Designing a Small Protein to Bind Methyltransferase-like Protein 5

The target is methyltransferase-like protein 5 from Metazoa, an enzyme that methylates ribosomal RNA; the sequence used here may be only one domain of it. The binder is a minibinder of 63 residues, a single helix followed by strands and loops.

Target sequence: MESSFGDLQGKVVADLGCGCGMLAIGTVMMGATVAFGFDIDGEALQICQENLEELEVPAIELIQTDVKLLGGDQSKFHKFFDTVVLNPPFGTKHNHGSDMEFLKVALDISKTAVYSLHKTATRSHIVKKAADWGVKMKVLAQLRYDLPSTYKFHKKKSIDIEVDFIRFSHK

Starting binder sequence: SRRRRQRRRLERIFSRRGARVEPQENPALVNIRFPNGPVLAVLLSEESDDPQIMVAGPNVRLV

Predicted starting complex, target first:
Amino acid sequence: MESSFGDLQGKVVADLGCGCGMLAIGTVMMGATVAFGFDIDGEALQICQENLEELEVPAIELIQTDVKLLGGDQSKFHKFFDTVVLNPPFGTKHNHGSDMEFLKVALDISKTAVYSLHKTATRSHIVKKAADWGVKMKVLAQLRYDLPSTYKFHKKKSIDIEVDFIRFSHK
Amino acid sequence: SRRRRQRRRLERIFSRRGARVEPQENPALVNIRFPNGPVLAVLLSEESDDPQIMVAGPNVRLV
């Protein structure tokens, strides 16, 4: 018997690195009570605000901050959100350490669940970290992204990335 | 089925904002295309009444 996750309807949600806000918007449209979009990039948040106005989506709060500052036992956001979603841009220049820092922050500030995308190639590392942190994980799907490159007008090459869509949950 | 109910729910919810729910080759994944261009990919479930949202460009597929 598989239980319903129930992680959006009626819940308080955080979107870490929200960018132009489409994931946060999606969560509210799916029934979240409120979503908080966190991003360090003020221009991305301005675009997000324009999207909220154009789509007439209520109940989204935008906060400009370094996401790494939200974590830790003494954070005012410690275990504050029911659900945290991560949608890291695969085109950014980050190593695995940055991914894991964001995931750890998400776990610190969530009461119930974290949804995140990770390259499939890193799955064994993710499994080890989840065990070390004492959280459950379930790979919900394996996805293939065909991401356009900034070089696309001069090359026909796309970036083909396999990622895991993972739900982490507290015991 | 649960996936069919989930697709109908998504259509009801997102059509009010002018978005379209678009099928993919694999019926467990749908795209929601907004009129200003963005796409949300949503994973449908046979194990839950709640679909799971992910942000994806128009070129994401299930493996």

The target's site has two parts. One is a greasy helical surface that includes Met22, Leu23, Ile25, Met29, Met30 and Leu55, with the polar Asn51 and the acidic Glu54 close by. The other is a strand running through Leu143, Arg144, Tyr145 and Asp146. In the starting design, the binder's helix and its Phe34 covered the methionines, while its last strand paired with the target's strand through backbone hydrogen bonds. Every structure here was modelled, and whether a change helped or hurt binding was likewise a computed prediction that no experiment has checked. Each mutant was compared with the parent sequence, meaning the best design up to that point.

The first mutant carried one change, Phe34 to Val. Phe34 sat on a binder strand and rested against the target's Met22, Met29 and Leu55. The change was predicted to weaken binding greatly. The mutant's modelled complex was too uncertain for its contacts to be read, but valine is smaller and has no aromatic ring, so it probably filled this greasy site poorly. The parent sequence stayed as it was.

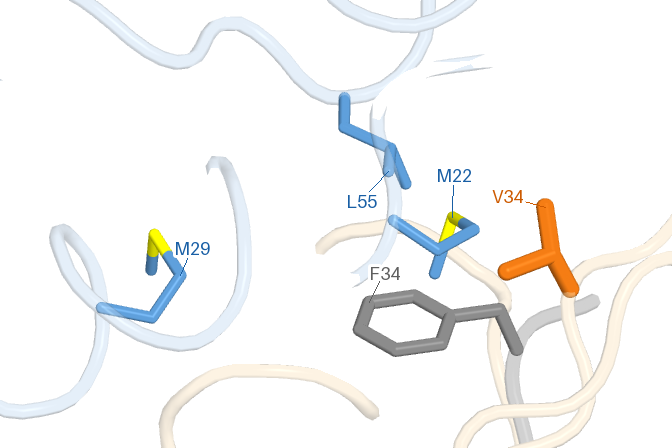
Close-up of the binder's Phe34 to Val with the target's Met22, Met29 and Leu55; the old side chain is gray, the new one orange and the target's residues blue. Throughout, dashed lines are the polar contacts of just the one model drawn; the text goes by what most predictions agree on, which may be fewer bonds.

Next came Ile13 to Trp, on the binder's helix, where Ile13 lay against the target's Met29. This mutant was expected to hurt binding, and it was set aside. Trp13 touched more of the target, reaching Ile25 and Val57 as well as Met29. Its neighbors moved, however: the binder's Leu10 and Phe14 both lost Met30, and Arg17 exchanged Met29 for Leu55. The larger side chain may have cost more in disturbed neighbors than it gained in contact.

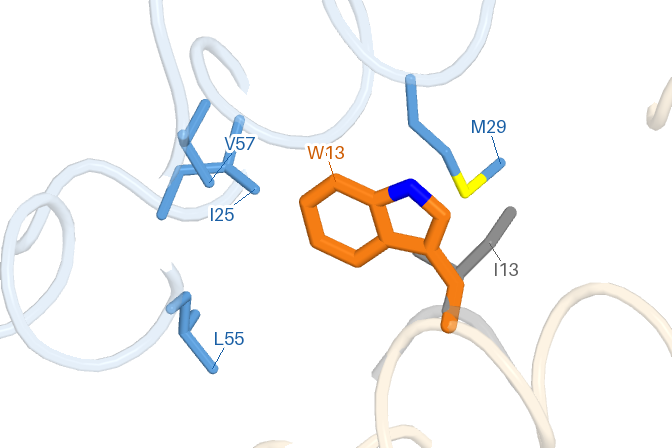
Close-up of the binder's Ile13 to Trp, the old binder laid onto the new pose, with the target's Ile25, Met29, Leu55 and Val57.

The third mutant changed Asn36 to Tyr. Asn36, in a binder loop, formed a hydrogen bond with the target's Asn51 and leaned on Glu54. The change was predicted to impair binding, so the parent sequence was kept. Tyr36 still touched Glu54, but the hydrogen bond to Asn51 was gone, and that loss is a likely reason.

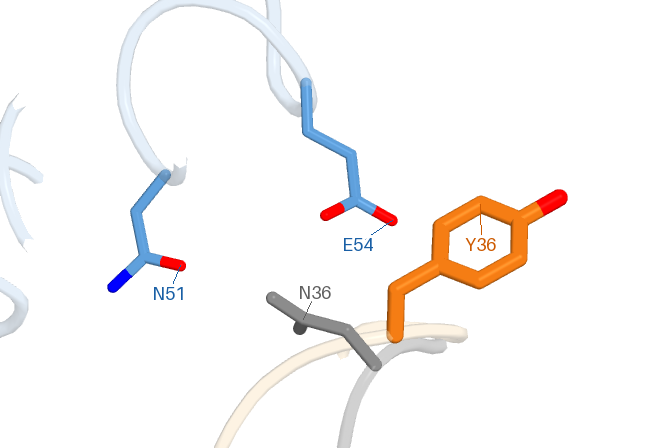
Close-up of the binder's Asn36 to Tyr with the target's Asn51 and Glu54.

Three changes were then made together: Ile53 to Asn, Ala56 to Tyr and Arg61 to Met. Ile53 touched the target's Leu8 and Met30, and Ala56 only grazed Tyr145. Arg61 paired through its backbone with the target's Arg144, even though the two positive side chains were close. Together the changes were predicted to diminish binding severely, and none was kept. No reliable complex was modelled, so the blame cannot be divided, although a polar asparagine seems a poor replacement for isoleucine beside Leu8 and Met30.

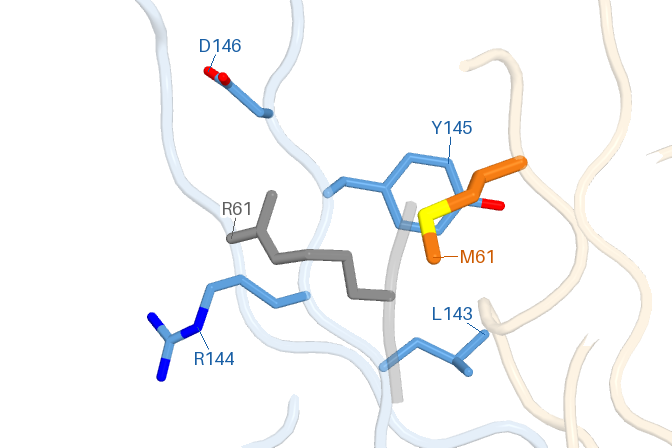
Close-up of the binder's Arg61 to Met, the mutant laid onto the earlier design's pose, with the target's Leu143, Arg144, Tyr145 and Asp146.

The next mutant paired two modest changes, Ile13 to Val and Leu62 to Ile. Ile13 lay on the target's Met29, and Leu62, on the binder's last strand, lay on Leu143. Binding was predicted to weaken greatly, and the parent sequence stood. All the side chains involved are greasy and similar in size, and the mutant's pose was again unreliable, so the contacts do not explain so large a loss.

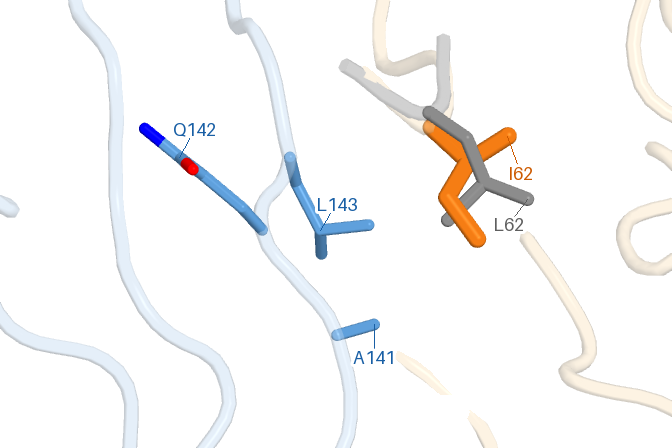
Close-up of the binder's Leu62 to Ile with the target's Ala141, Gln142 and Leu143.

Asp50 to Thr and Arg61 to Asp followed. Asp50 was only lightly in touch with the target's Ser4, while Arg61 held its place beside Arg144. A reader might expect an acidic residue to suit Arg144 better than an arginine does. Yet the pair was predicted to hurt binding badly and was dropped. With no dependable pose, the cause stays open; simple charge matching with Arg144 did not foretell the result.

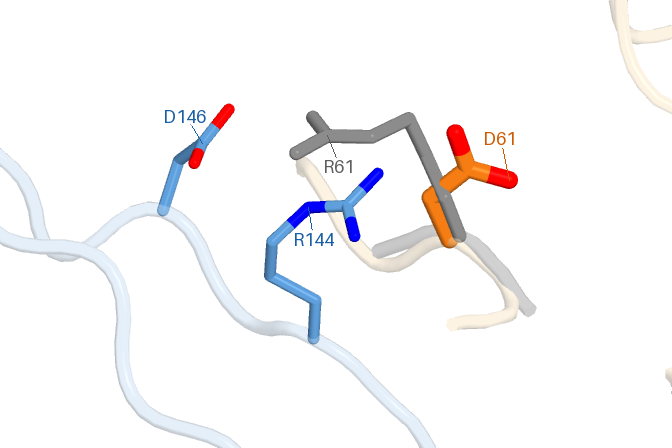
Close-up of the binder's Arg61 to Asp with the target's Arg144 and Asp146.

Another pair was Ile13 to Gln and Leu43 to Met. Ile13 touched Met29, and Leu43 skimmed the target's Leu140 and Ala141. The mutant was predicted to impair binding, and neither change was retained. The side chain of Gln13 made a hydrogen bond to the backbone of Met29, and Met43 settled on Ala141. Elsewhere, the binder's Phe34 gave up Met29 for Ile25, and the side chain of Asn59 lost its hydrogen bond to the backbone of the target's Asp146. Those losses may have outweighed the gains, but the two changes were not tested apart.

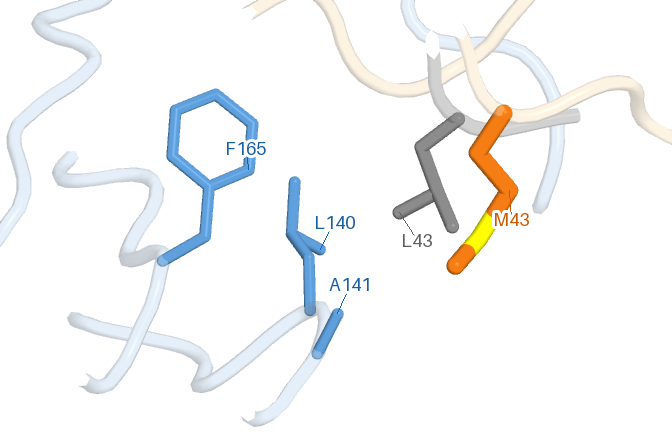
Close-up of the binder's Leu43 to Met with the target's Leu140, Ala141 and Phe165.

The following mutant had one change, Gln52 to Ile. Gln52, on a binder strand, made only slight contact with the target's Phe5, Tyr115, Leu140 and Phe165. The change was predicted to improve binding, and Ile52 became part of the parent sequence. It lay firmly against Phe5, Tyr115 and Leu140, and the binder's Ser48 now met Ser4, though Asn59 again lost its side-chain bond to Asp146. A greasy side chain probably suits these mostly greasy neighbors better than a polar one.

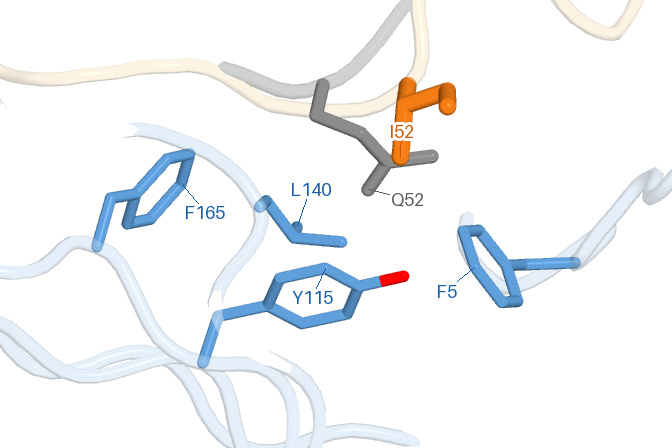
Close-up of the binder's Gln52 to Ile with the target's Phe5, Tyr115, Leu140 and Phe165.

Building on that parent, Pro38 was changed to Arg and Met54 to Leu. Pro38 touched the target's Met22, and Met54 by then had only faint contact with Leu23 and Phe165. Together they were expected to help, and both were carried forward. Arg38 covered Cys20 as well as Met22, while Leu54 reached Gly26, Thr27 and Met30. In exchange, the binder's Pro35 lost Leu55, and Asn36 lost its contact and hydrogen bond with Glu54. The wider coverage may explain the gain, but which change mattered more is unknown.

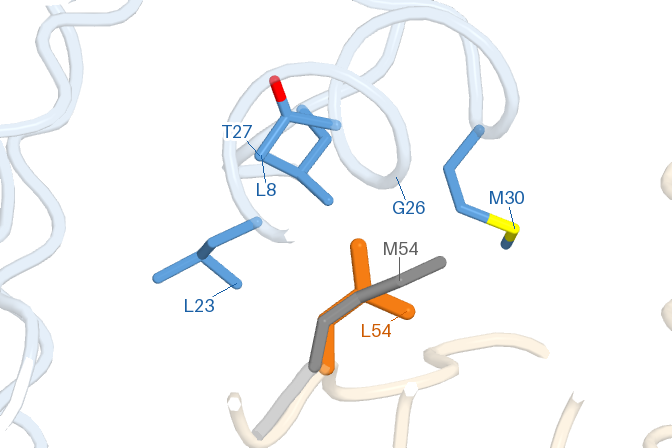
Close-up of the binder's Met54 to Leu with the target's Leu8, Leu23, Gly26, Thr27 and Met30.

Next, Gln24 to Thr, Asn31 to Leu and Ile53 to Leu were combined. Neither Gln24 nor Asn31 had lasting contact with the target, while Ile53 now lay on Tyr115, Leu140 and Phe165. Binding was predicted to be essentially unchanged, so the parent sequence was not replaced. Leu53 turned to Leu8, Gly26, Thr27 and Met30, while positions 24 and 31 still met nothing. Leucine and isoleucine are equally greasy and alike in size, which fits the flat result.

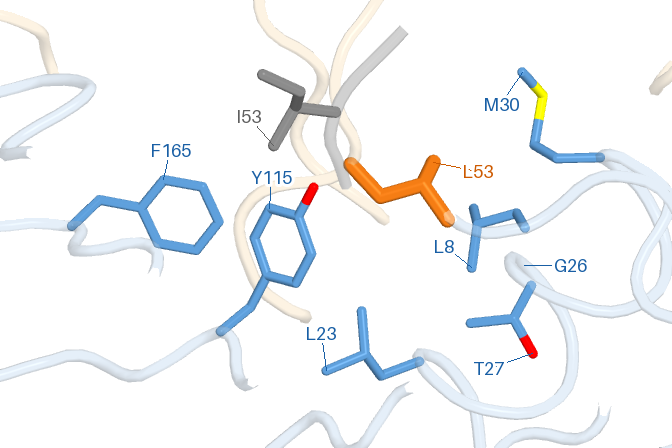
Close-up of the binder's Ile53 to Leu with the target's Leu8, Leu23, Gly26, Thr27, Met30, Tyr115 and Phe165.

Ile53 to Leu was then tried in other company, with Ile13 to Asp and Ala28 to Ser. Ile13 touched Met29 and Met30, Ala28 had no steady partner, and Ile53 lay as before. This trio was predicted to strengthen binding, and all three changes entered the parent sequence. Asp13 merely brushed Met29, and Ser28 touched nothing. Leu53 sat on Leu23, Gly26, Thr27 and Met30, Phe34 gained Ile25, Pro35 regained Leu55, and Asp50 formed a hydrogen bond with Ser4. These added contacts fit the gain, but no single change can be credited.

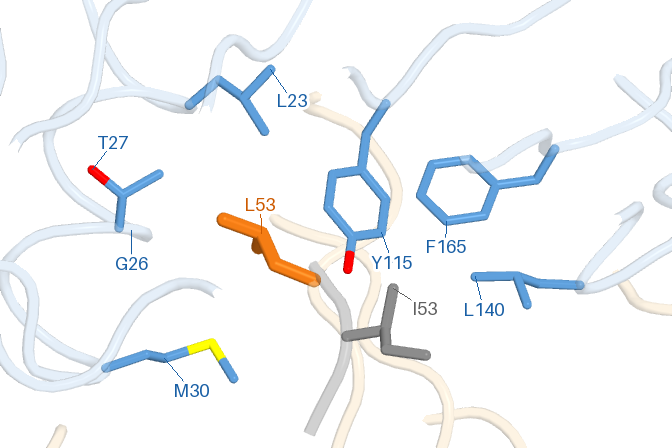
Close-up of the binder's Ile53 to Leu with the target's Leu23, Gly26, Thr27, Met30, Tyr115, Leu140 and Phe165.

Three charged residues came next: Glu47 to Lys, Pro51 to Asp and Leu62 to Glu. Glu47 lightly touched Ser3, Pro51 lay on Met30, and Leu62 was loosely near Ala141, Gln142 and Leu143. The mutant was predicted to diminish binding severely and was discarded. The whole binder shifted. Asp51 left Met30 for faint contact with Ser3 and Ser4, Lys47 grazed Leu140, and Glu62 stayed loosely beside Gln142 and Leu143. The binder's Leu40 also lost Met22. Putting charge at greasy contacts is a plausible cause, though the three were never separated.

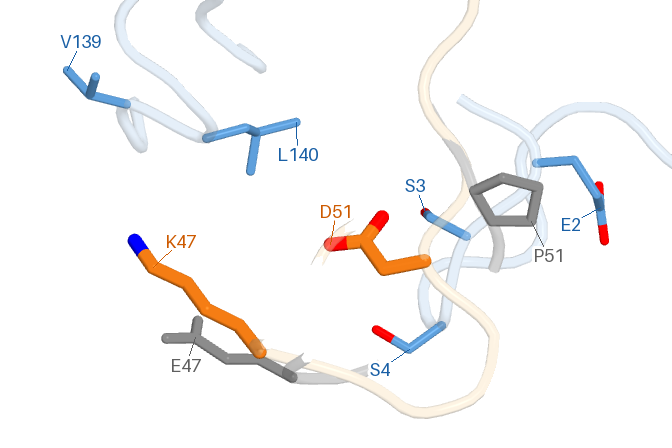
Close-up of the binder's Pro51 to Asp and Glu47 to Lys, the old binder laid onto the new pose, with the target's Glu2, Ser3, Ser4, Val139 and Leu140.

Phe14 to Met was joined with Glu47 to Arg. Phe14, on the helix, covered Met29 and Met30, and Glu47 again only brushed Ser3. A large loss of binding was predicted, leaving the parent sequence in place. Met14 kept Met29 but not Met30, and Arg47 found no steady partner. Losing the broad aromatic ring probably mattered, although the change at 47 came with it.

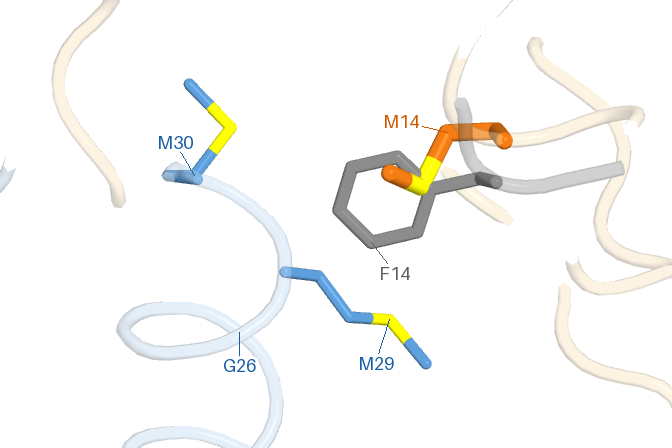
Close-up of the binder's Phe14 to Met with the target's Gly26, Met29 and Met30.

Two positions altered earlier were then revisited, with Arg38 to Ala and Leu54 to Met. Arg38 lay on Cys20 and Met22, and Leu54 now on Leu143 and Phe165. The pair was predicted to weaken binding and was rejected. Ala38 kept only Met22, Met54 moved to Gly26, Thr27 and Met30, and Asp50 lost its bond to Ser4. The short alanine covers less than arginine, which may be part of the reason.

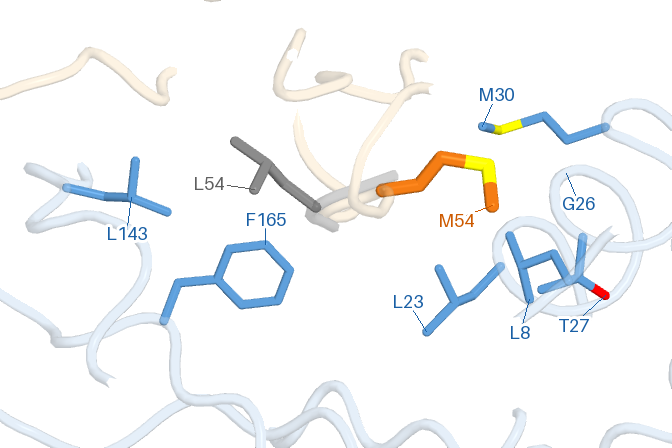
Close-up of the binder's Leu54 to Met with the target's Leu8, Leu23, Gly26, Thr27, Met30, Leu143 and Phe165.

Another mutant joined Phe34 to Tyr with Leu53 to Lys. Phe34 touched Met22, Ile25, Met29 and Leu55; Leu53 touched Leu23, Gly26, Thr27 and Met30. Binding was expected to be hurt badly, and neither change was kept. The side chain of Tyr34 made hydrogen bonds to the backbone of Met22 and Gly26 but lost Met29, while Lys53 kept only Thr27 and Met30. A positive charge in a greasy spot is a likely problem, yet the tyrosine cannot be cleared.

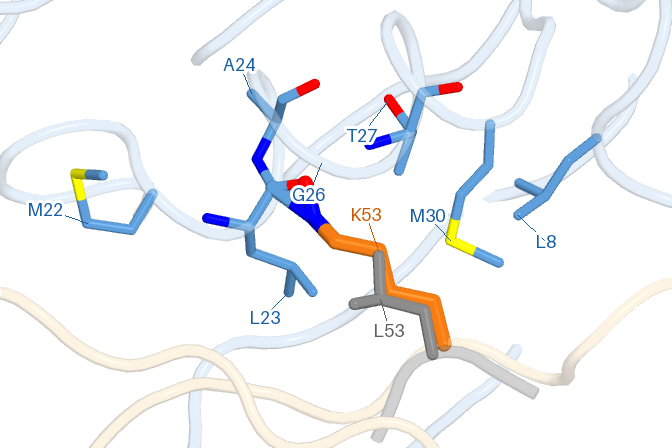
Close-up of the binder's Leu53 to Lys with the target's Leu8, Met22, Leu23, Ala24, Gly26, Thr27 and Met30.

Gln24 to Thr was also tried alone. Gln24 sat in a loop without steady contact with the target. The change was predicted to leave binding about the same, and the parent sequence was retained. Thr24 touched nothing either, which fits a position away from the interface.

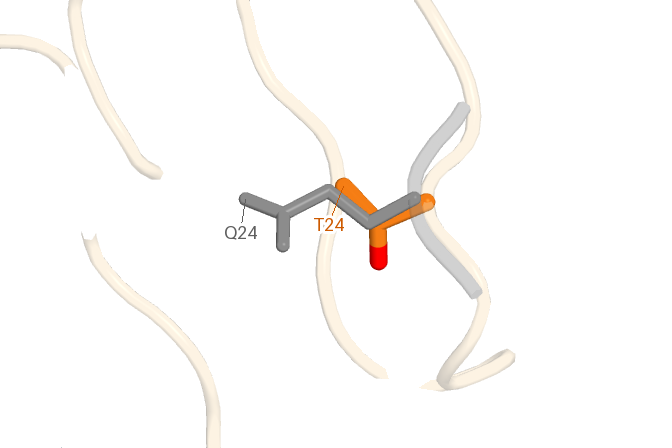
Close-up of the binder's Gln24 to Thr, with no target residue close enough to be drawn.

The best design overall was therefore the parent sequence with Asp13, Ser28, Arg38, Ile52, Leu53 and Leu54, predicted to bind far more strongly than the starting design.

Final binder sequence: SRRRRQRRRLERDFSRRGARVEPQENPSLVNIRFPNGRVLAVLLSEESDDPILLVAGPNVRLV

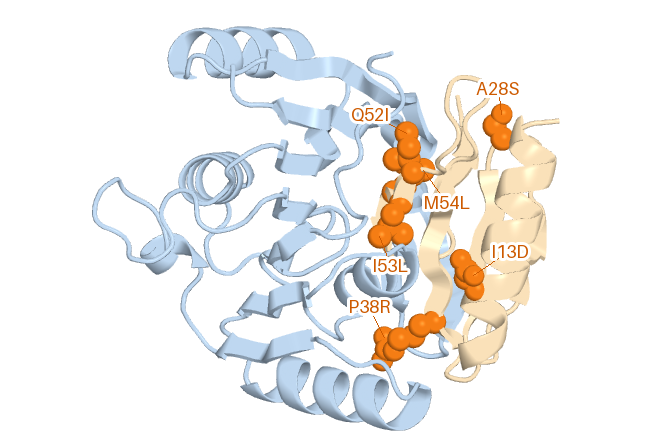
The whole final complex, with the target pale blue, the binder pale orange and the side chains that differ from the start shown as orange spheres.

What, then, do the predictions favor in a binder for this target? Over the helical surface, they favor large aromatic side chains at positions 14 and 34. Valine at 34 failed alone, while methionine at 14 and tyrosine at 34 failed alongside other changes. Positions 52 and 53 call for greasy side chains: isoleucine at 52 helped by itself, leucine at 53 was accepted, and asparagine and lysine at 53 appeared only in mutants that lost. Arginine at 38 and leucine at 54 did well as a pair.

Polar contacts matter at the edges. Asn36 is best kept for its bond to the target's Asn51. Along the paired strand, Arg61 and Leu62 are safest unchanged, since every mutant that altered them was predicted to bind much worse, though always with other changes present. Position 13 is harder to read: tryptophan, valine and glutamine all accompanied losses, while aspartate came with a gain. The predictions advise against shrinking the aromatic residues, placing charge at positions 51 or 53, or expecting much from position 24, which lies out of the target's reach.